The binder covers a mostly helical surface of a cytochrome c from a gammaproteobacterium, where charged side chains lie among a tryptophan, a methionine, a leucine and loop prolines. It is a minibinder of 71 residues. All structures and shifts in binding described here come from computation, not measurement.

Target sequence: MRREIRYICLGLFLPLSMNGSVQAETDTAAELQDHRQLVEMPAKTRALMRADMQDHLAALTTIFALLADDQYEKAGEVAEQRMGKSTMGKHRESGVPPGRYMPLAMRELGWGMHESASELAEVAKQGDVNKTYTALQKLTAGCVGCHMAYRTR

Starting binder sequence: NEEKEKFRFFLIIILGDYYENEDIKEFKKASVEELAKVLAELAEKIEKEKPGSLTAKEFRELVEYYKKNFQ

The two are predicted to dock like this:
Amino acid sequence: MRREIRYICLGLFLPLSMNGSVQAETDTAAELQDHRQLVEMPAKTRALMRADMQDHLAALTTIFALLADDQYEKAGEVAEQRMGKSTMGKHRESGVPPGRYMPLAMRELGWGMHESASELAEVAKQGDVNKTYTALQKLTAGCVGCHMAYRTR
Amino acid sequence: NEEKEKFRFFLIIILGDYYENEDIKEFKKASVEELAKVLAELAEKIEKEKPGSLTAKEFRELVEYYKKNFQ
Repeated sequence: MRREIRYICLGLFLPLSMNGSVQAETDTAAELQDHRQLVEMPAKTRALMRADMQDHLAALTTIFALLADDQYEKAGEVAEQRMGKSTMGKHRESGVPPGRYMPLAMRELGWGMHESASELAEVAKQGDVNKTYTALQKLTAGCVGCHMAYRTR
Repeated sequence: NEEKEKFRFFLIIILGDYYENEDIKEFKKASVEELAKVLAELAEKIEKEKPGSLTAKEFRELVEYYKKNFQ
């Protein structure tokens, strides 16, 4: 039996079928863009995850700025402090930790992302631009993998 | 051995979503074998509370992965 992994973004239709009406765009968007697996979670949990996603984007912006300024070790420190393995479990005492509501495959992607951030922190200490961008690509690929597979709403 | 330690840490992270901080302190000291046993017990508890639970099934599969790869 083949694996039943569904790939997102297949079967996109041309925008020309849209009439500029919100109704037409809404129907097409739902059919074409949202094959992601819905992950049911409490509203408080969704708010925690949204805040984390915003913080991770801000962290990436800071990492890029530090790398552009040749501050490789500091960029790695930001990666660890904001996204690394040391940040896992930060919502445990919330009563609604996000991991409780995630399917195992999603948890594996999340752990892989945190691990990649910690790897970036270690690699960046070497000051090698190619190794650092390779680690950064691995980190951001983890972000893409989860965001293309799962939705919370 | 390195893979075993990564797996052990993964189990601690998973269990941390279901246990109190005092239990997590003990999990950090536990062997992967002990953690897999805790996970199996948790899966059984979840199954009793919600028969057919996807979470319980996934945890049982993770225990089987441990047995196949690290036992």

The binder's first helix supplies most of the starting contacts, with support from its second and fourth. Each step changes the current lead, initially the starting design, and is compared with it.

What does E2W do in the loop at the binder's N-terminus?

Prediction: The change is harmless but brings no gain, and is not kept. Neither Glu2 nor the tryptophan touches the target steadily, and small contact shifts elsewhere make no net difference.

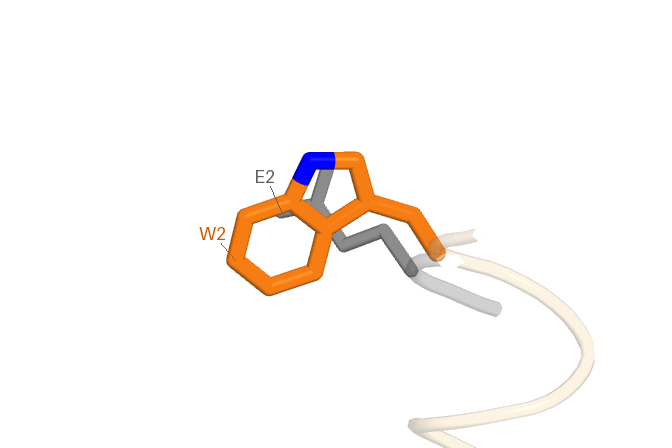
E2W is shown with no target residue near enough to draw; close-ups colour the old side chain gray, the new one orange and target residues blue. Here and below, any dashes link polar atoms that lie close in one sampled model; only those that persist from model to model count as bonds in the text.

What happens with Y18W in the first helix and N21I in the second?

Prediction: Predicted affinity is about the same, so the lead stands. Trp18 still lies against the target's Arg100 but lacks the tyrosine's hydrogen bond to its backbone. Ile21 trades a hydrogen bond to the target's Glu93 for packing against Arg92. Nonpolar contact may offset the lost bonds, though the two effects cannot be separated.

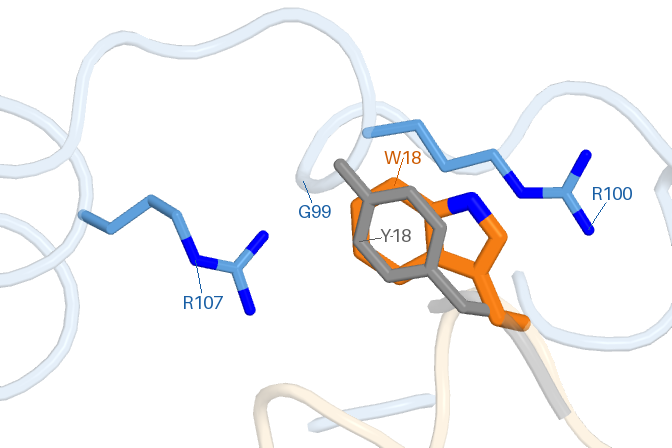
Y18W is shown with target residues Gly99, Arg100 and Arg107.

How does K6V fare in the first helix?

Prediction: This variant is expected to be a weaker binder and is dropped. Lys6 rests on the target's Trp111 and forms a salt bridge with Glu115. No reliable pose emerges with valine, which plausibly lacks both the reach and the charge for this site.

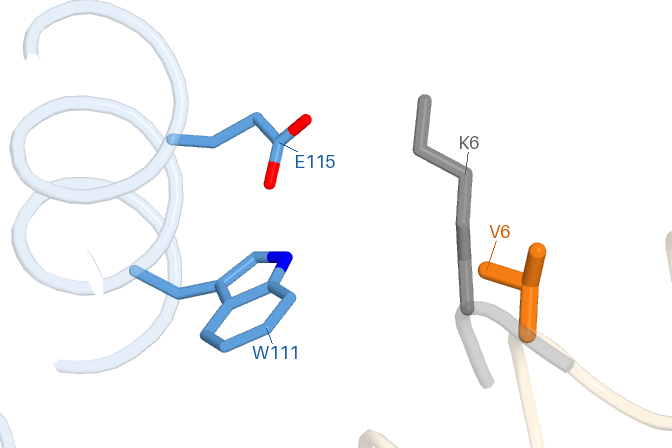
K6V is shown with target residues Trp111 and Glu115.

What comes of I13T, midway along the first helix?

Prediction: Predicted affinity increases greatly, and this becomes the current lead. Thr13 keeps the isoleucine's contact with the target's Met88 and adds a backbone hydrogen bond to Arg107. The binder's Phe10 also gains contact with Arg107, and its Asn21 bonds to Arg92, while its Asp17 loses packing against Arg100. A smaller, more polar side chain may let the helix settle better.

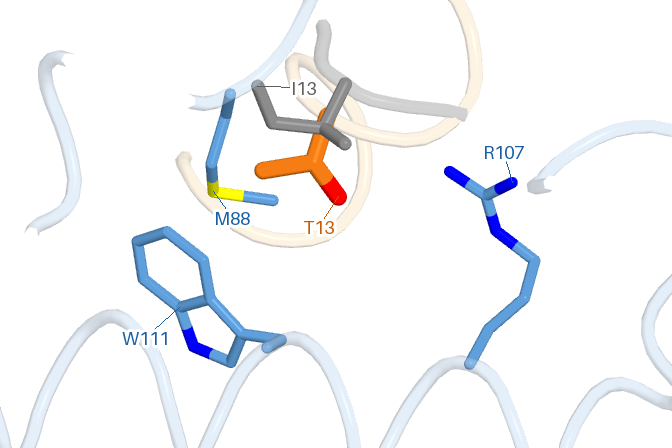
I13T is shown with target residues Met88, Arg107 and Trp111.

What is the effect of I24V in the second helix?

Prediction: The change is predicted to be helpful and is carried forward. Valine, one carbon smaller, leans on the target's Arg92 just as isoleucine does. The binder's Tyr18 regains its hydrogen bond to the Arg100 backbone, so the benefit may come from a subtle adjustment in fit.

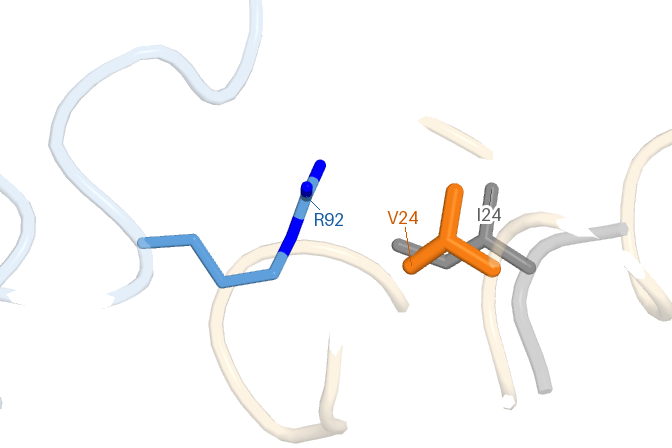
I24V is shown with the target's Arg92.

What follows from T13R in the first helix?

Prediction: Predicted affinity decreases sharply, and threonine stays. Arg13 preserves the contacts with the target's Met88, Trp111 and Arg107, and even adds a salt bridge to Glu115. However, the binder shifts: its Asp17 leaves the target's Pro97, its Glu58 leaves Leu104, and its Glu20 approaches the like-charged Glu93. Accommodating the long side chain seems to cost more than the bridge returns.

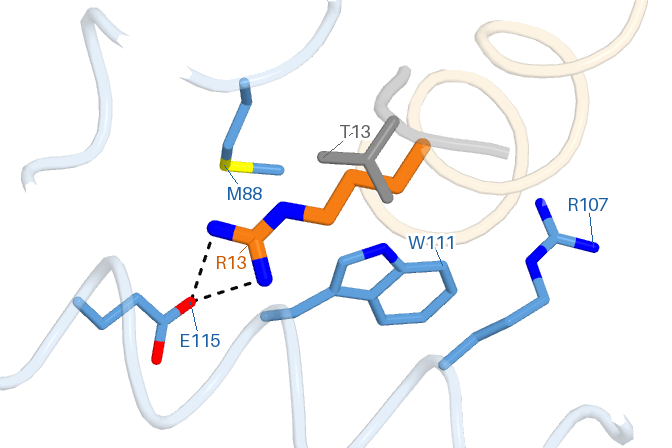
T13R is shown with target residues Met88, Arg107, Trp111 and Glu115.

How does E20D play out in the loop after the first helix?

Prediction: The change is predicted to be neutral and is left behind. Both acidic side chains only graze the target's Arg92, so shortening this one has little to disturb.

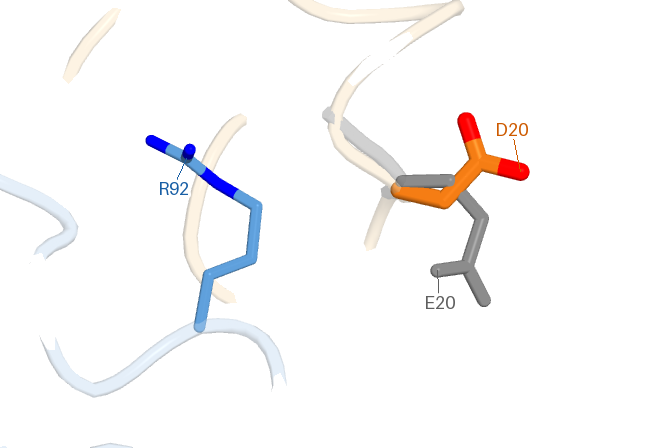
E20D is shown with the target's Arg92.

What do K6E and I14E do together in the first helix?

Prediction: The pair is predicted to be very harmful and is discarded. In the current lead, Lys6 only brushes the target's Trp111 and Glu115, while Ile14 packs against Arg107. The variant has no dependable pose. Repulsion between Glu6 and the target's Glu115 could contribute, as could losing the isoleucine's nonpolar surface.

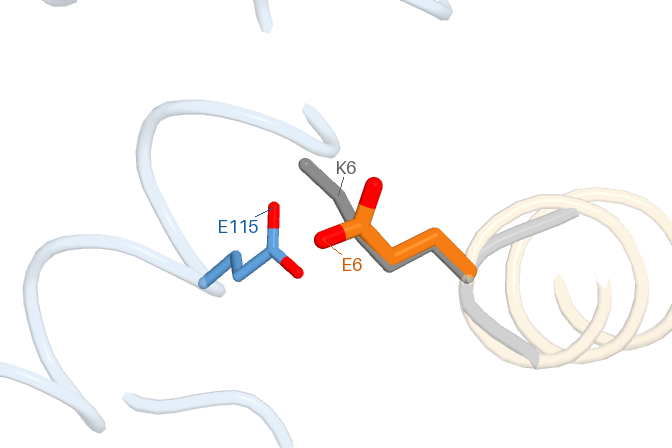
K6E, overlaid on the earlier pose, is shown with the target's Glu115.

What about K6F in the first helix with L62V in the fourth?

Prediction: A much weaker binder is expected, so neither change is kept. The variant cannot be placed on the target with confidence. Phenylalanine removes the positive charge near the target's Glu115, and valine may fall short of Leu104, which the binder's Leu62 touches. Either or both could be responsible.

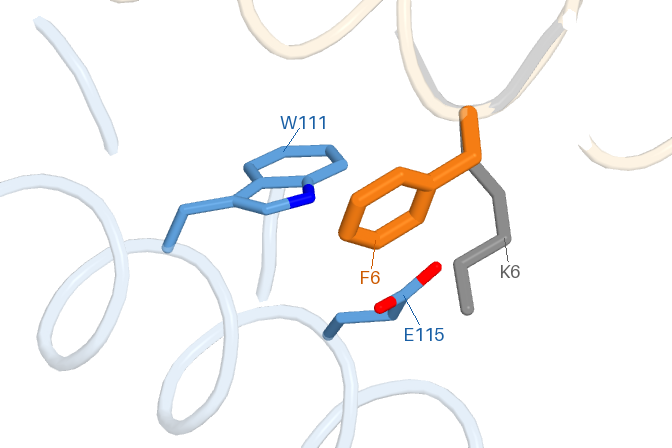
K6F, overlaid on the earlier pose, is shown with target residues Trp111 and Glu115.

Where does D17E, in the first helix, take the design?

Prediction: Predicted affinity decreases, and aspartate remains. Asp17 sits against the target's Pro97 and Gly99, makes a backbone hydrogen bond with Arg100 and forms a salt bridge with Arg107. Glu17 keeps the Gly99 and Arg100 contacts and adds a bond to the Gly99 backbone, but loses Pro97 and the salt bridge. The charge is unchanged, so side-chain length appears to matter.

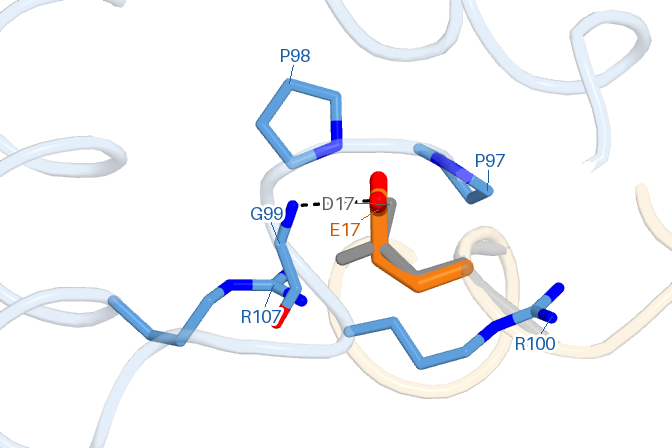
D17E, with the old binder overlaid on the new pose, is shown with target residues Pro97, Gly99, Arg100 and Arg107.

What results from N21V in the second helix?

Prediction: The change is predicted to be harmful and is set aside. Asn21 hydrogen-bonds to the target's Arg92 and Glu93, whereas valine merely rests against Arg92. The binder's Tyr18 also loses its bond to the Arg100 backbone. An amide, able to donate and accept hydrogen bonds, probably suits this charged pair. The earlier N21I was tolerated, but alongside Y18W and in a lead whose Asn21 bonded only to Glu93.

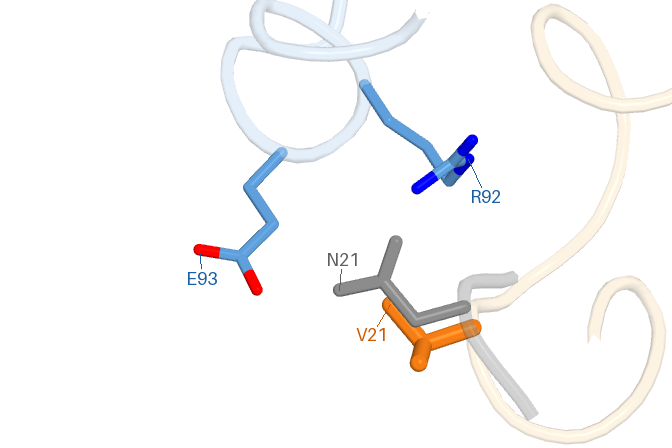
N21V is shown with target residues Arg92 and Glu93.

How does the first helix respond to D17Y?

Prediction: Predicted affinity decreases steeply, leaving the lead unchanged. No trustworthy pose is found. Tyrosine cannot replace the aspartate's salt bridge to the target's Arg107, and its ring may crowd Pro97 and Gly99. Like D17E, this suggests a site sized for a short acid.

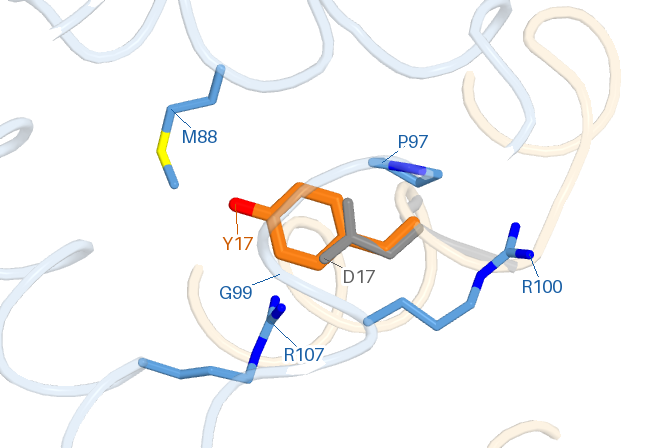
D17Y, overlaid on the earlier pose, is shown with target residues Met88, Pro97, Gly99, Arg100 and Arg107.

What happens when I14W and Y18W enter the first helix together?

Prediction: This variant is expected to be a far weaker binder and is not kept. Ile14 normally packs against the target's Arg107, and Tyr18 against Arg100, but the double tryptophan has no convincing pose. Since Y18W was tolerated in another pairing, bulk at position 14 is the likelier cause, though it is never tested alone.

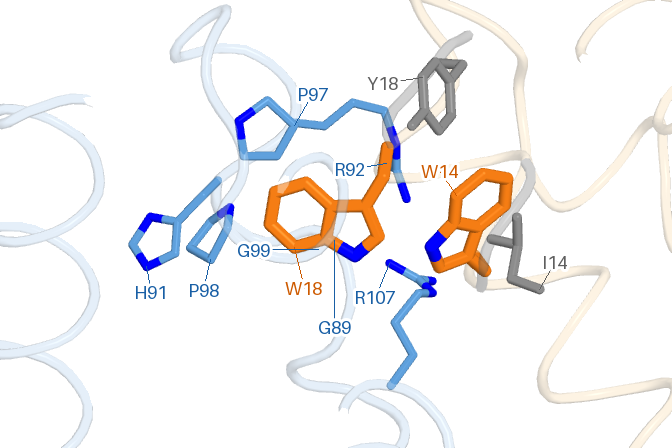
I14W and Y18W, overlaid on the earlier pose, are shown with nearby target residues including Arg92, Pro97, Gly99 and Arg107.

What do the two loop changes E2W and E20K do in combination?

Prediction: A stronger binder is expected, and both changes join the current lead. Trp2 now packs against the target's Trp111, where Glu2 has no steady contact. Lys20, like the glutamate before it, only skims Arg92. Aromatic packing may help, as may removing an acid in the region of the target's Glu93. E2W alone was neutral in the starting design, so neither change can claim the credit.

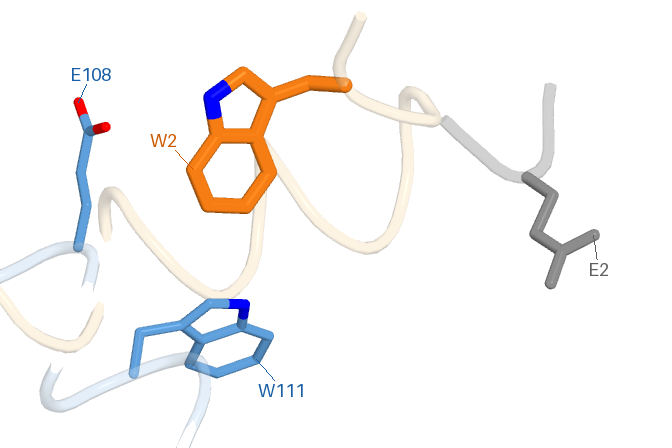
E2W, with the old binder overlaid on the new pose, is shown with target residues Glu108 and Trp111.

How do F9K and G16A fare as a pair in the first helix?

Prediction: Together they are predicted to be very harmful, and the lead holds. Phe9 lies against the target's Lys85 and Trp111, and Gly16 makes a backbone hydrogen bond with Arg92. The variant's placement is uncertain. Lysine puts a like charge near Lys85, and alanine adds a methyl where the backbone comes close to the target, so either could be at fault.

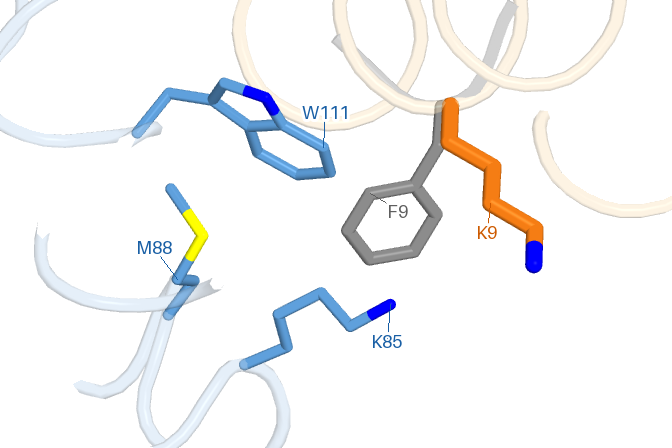
F9K, overlaid on the earlier pose, is shown with target residues Lys85, Met88 and Trp111.

What does K20V do in the loop after the first helix?

Prediction: Predicted affinity decreases, so lysine stays. Both residues have only glancing contact with the target's Arg92, and the contacts do not explain the loss.

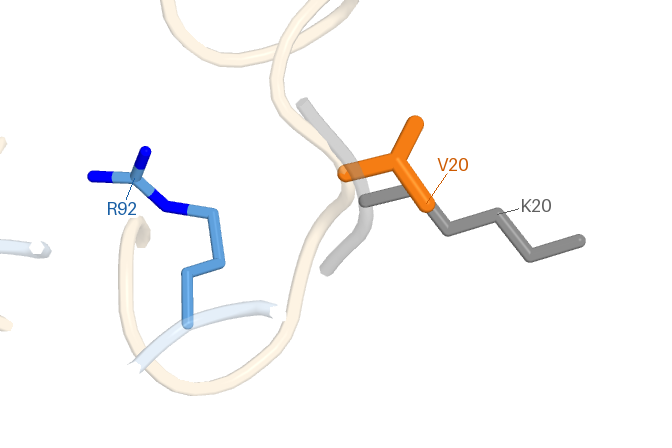
K20V is shown with the target's Arg92.

What is the outcome of T13L in the first helix?

Prediction: A much weaker binder is expected, and threonine is retained. Leu13 keeps the contacts with the target's Met88, Trp111 and Arg107, and new backbone hydrogen bonds appear elsewhere. Yet the binder's Lys6 loses its salt bridge to Glu115, and its Phe9 loses Lys85. Isoleucine, arginine and leucine all trail threonine, which suggests that extra bulk here unsettles the helix's fit.

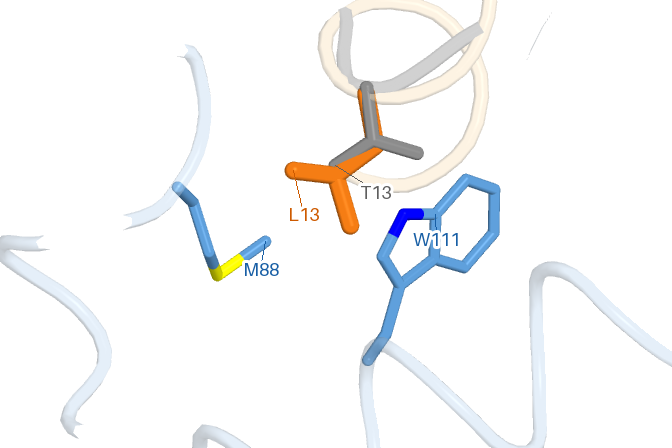
T13L, with the old binder overlaid on the new pose, is shown with target residues Met88 and Trp111.

What comes of N21Y in the second helix?

Prediction: The change is predicted to be very harmful and is dropped. No reliable pose is obtained. The large ring probably cannot reproduce the compact asparagine's hydrogen bonds to the target's Arg92 and Glu93.

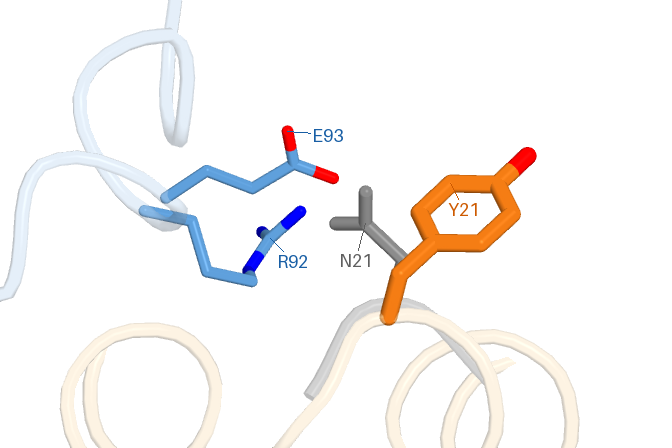
N21Y, overlaid on the earlier pose, is shown with target residues Arg92 and Glu93.

The best design overall carries E2W, I13T, E20K and I24V. It is expected to be a far stronger binder than the start, and its interface is modelled with confidence.

Final binder sequence: NWEKEKFRFFLITILGDYYKNEDVKEFKKASVEELAKVLAELAEKIEKEKPGSLTAKEFRELVEYYKKNFQ

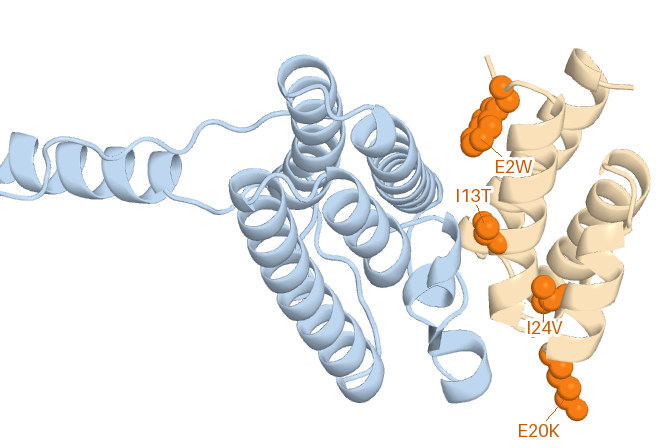
The whole final complex is shown with the target pale blue, the binder pale orange and the side chains that differ from the start as orange spheres.

Against this target, the predictions favor a closely fitted first helix. The clearest preferences are a small, polar threonine at binder position 13, beside the target's Met88, Trp111 and Arg107, and a short aspartate at 17, reaching Arg107 from the Pro97 loop. They also favor lysine at 6 opposite the target's Glu115, asparagine at 21 between Arg92 and Glu93, and valine at 24 against Arg92. Trp2 and Lys20 are favored as a pair, with lysine preferred to valine at 20.

The remaining contacts are modelled but not tested individually. The binder's Phe9 and Phe10 offer rings to the target's Trp111, Ile14 meets Arg107, Gly16 bonds to Arg92, Tyr18 meets Arg100, and Glu58 and Leu62 cover Leu104.

The predictions argue against larger side chains at binder positions 13 and 17, against valine or tyrosine at 21, and against giving up the lysine at 6. Even a new salt bridge is a poor trade when it comes with lost contacts elsewhere.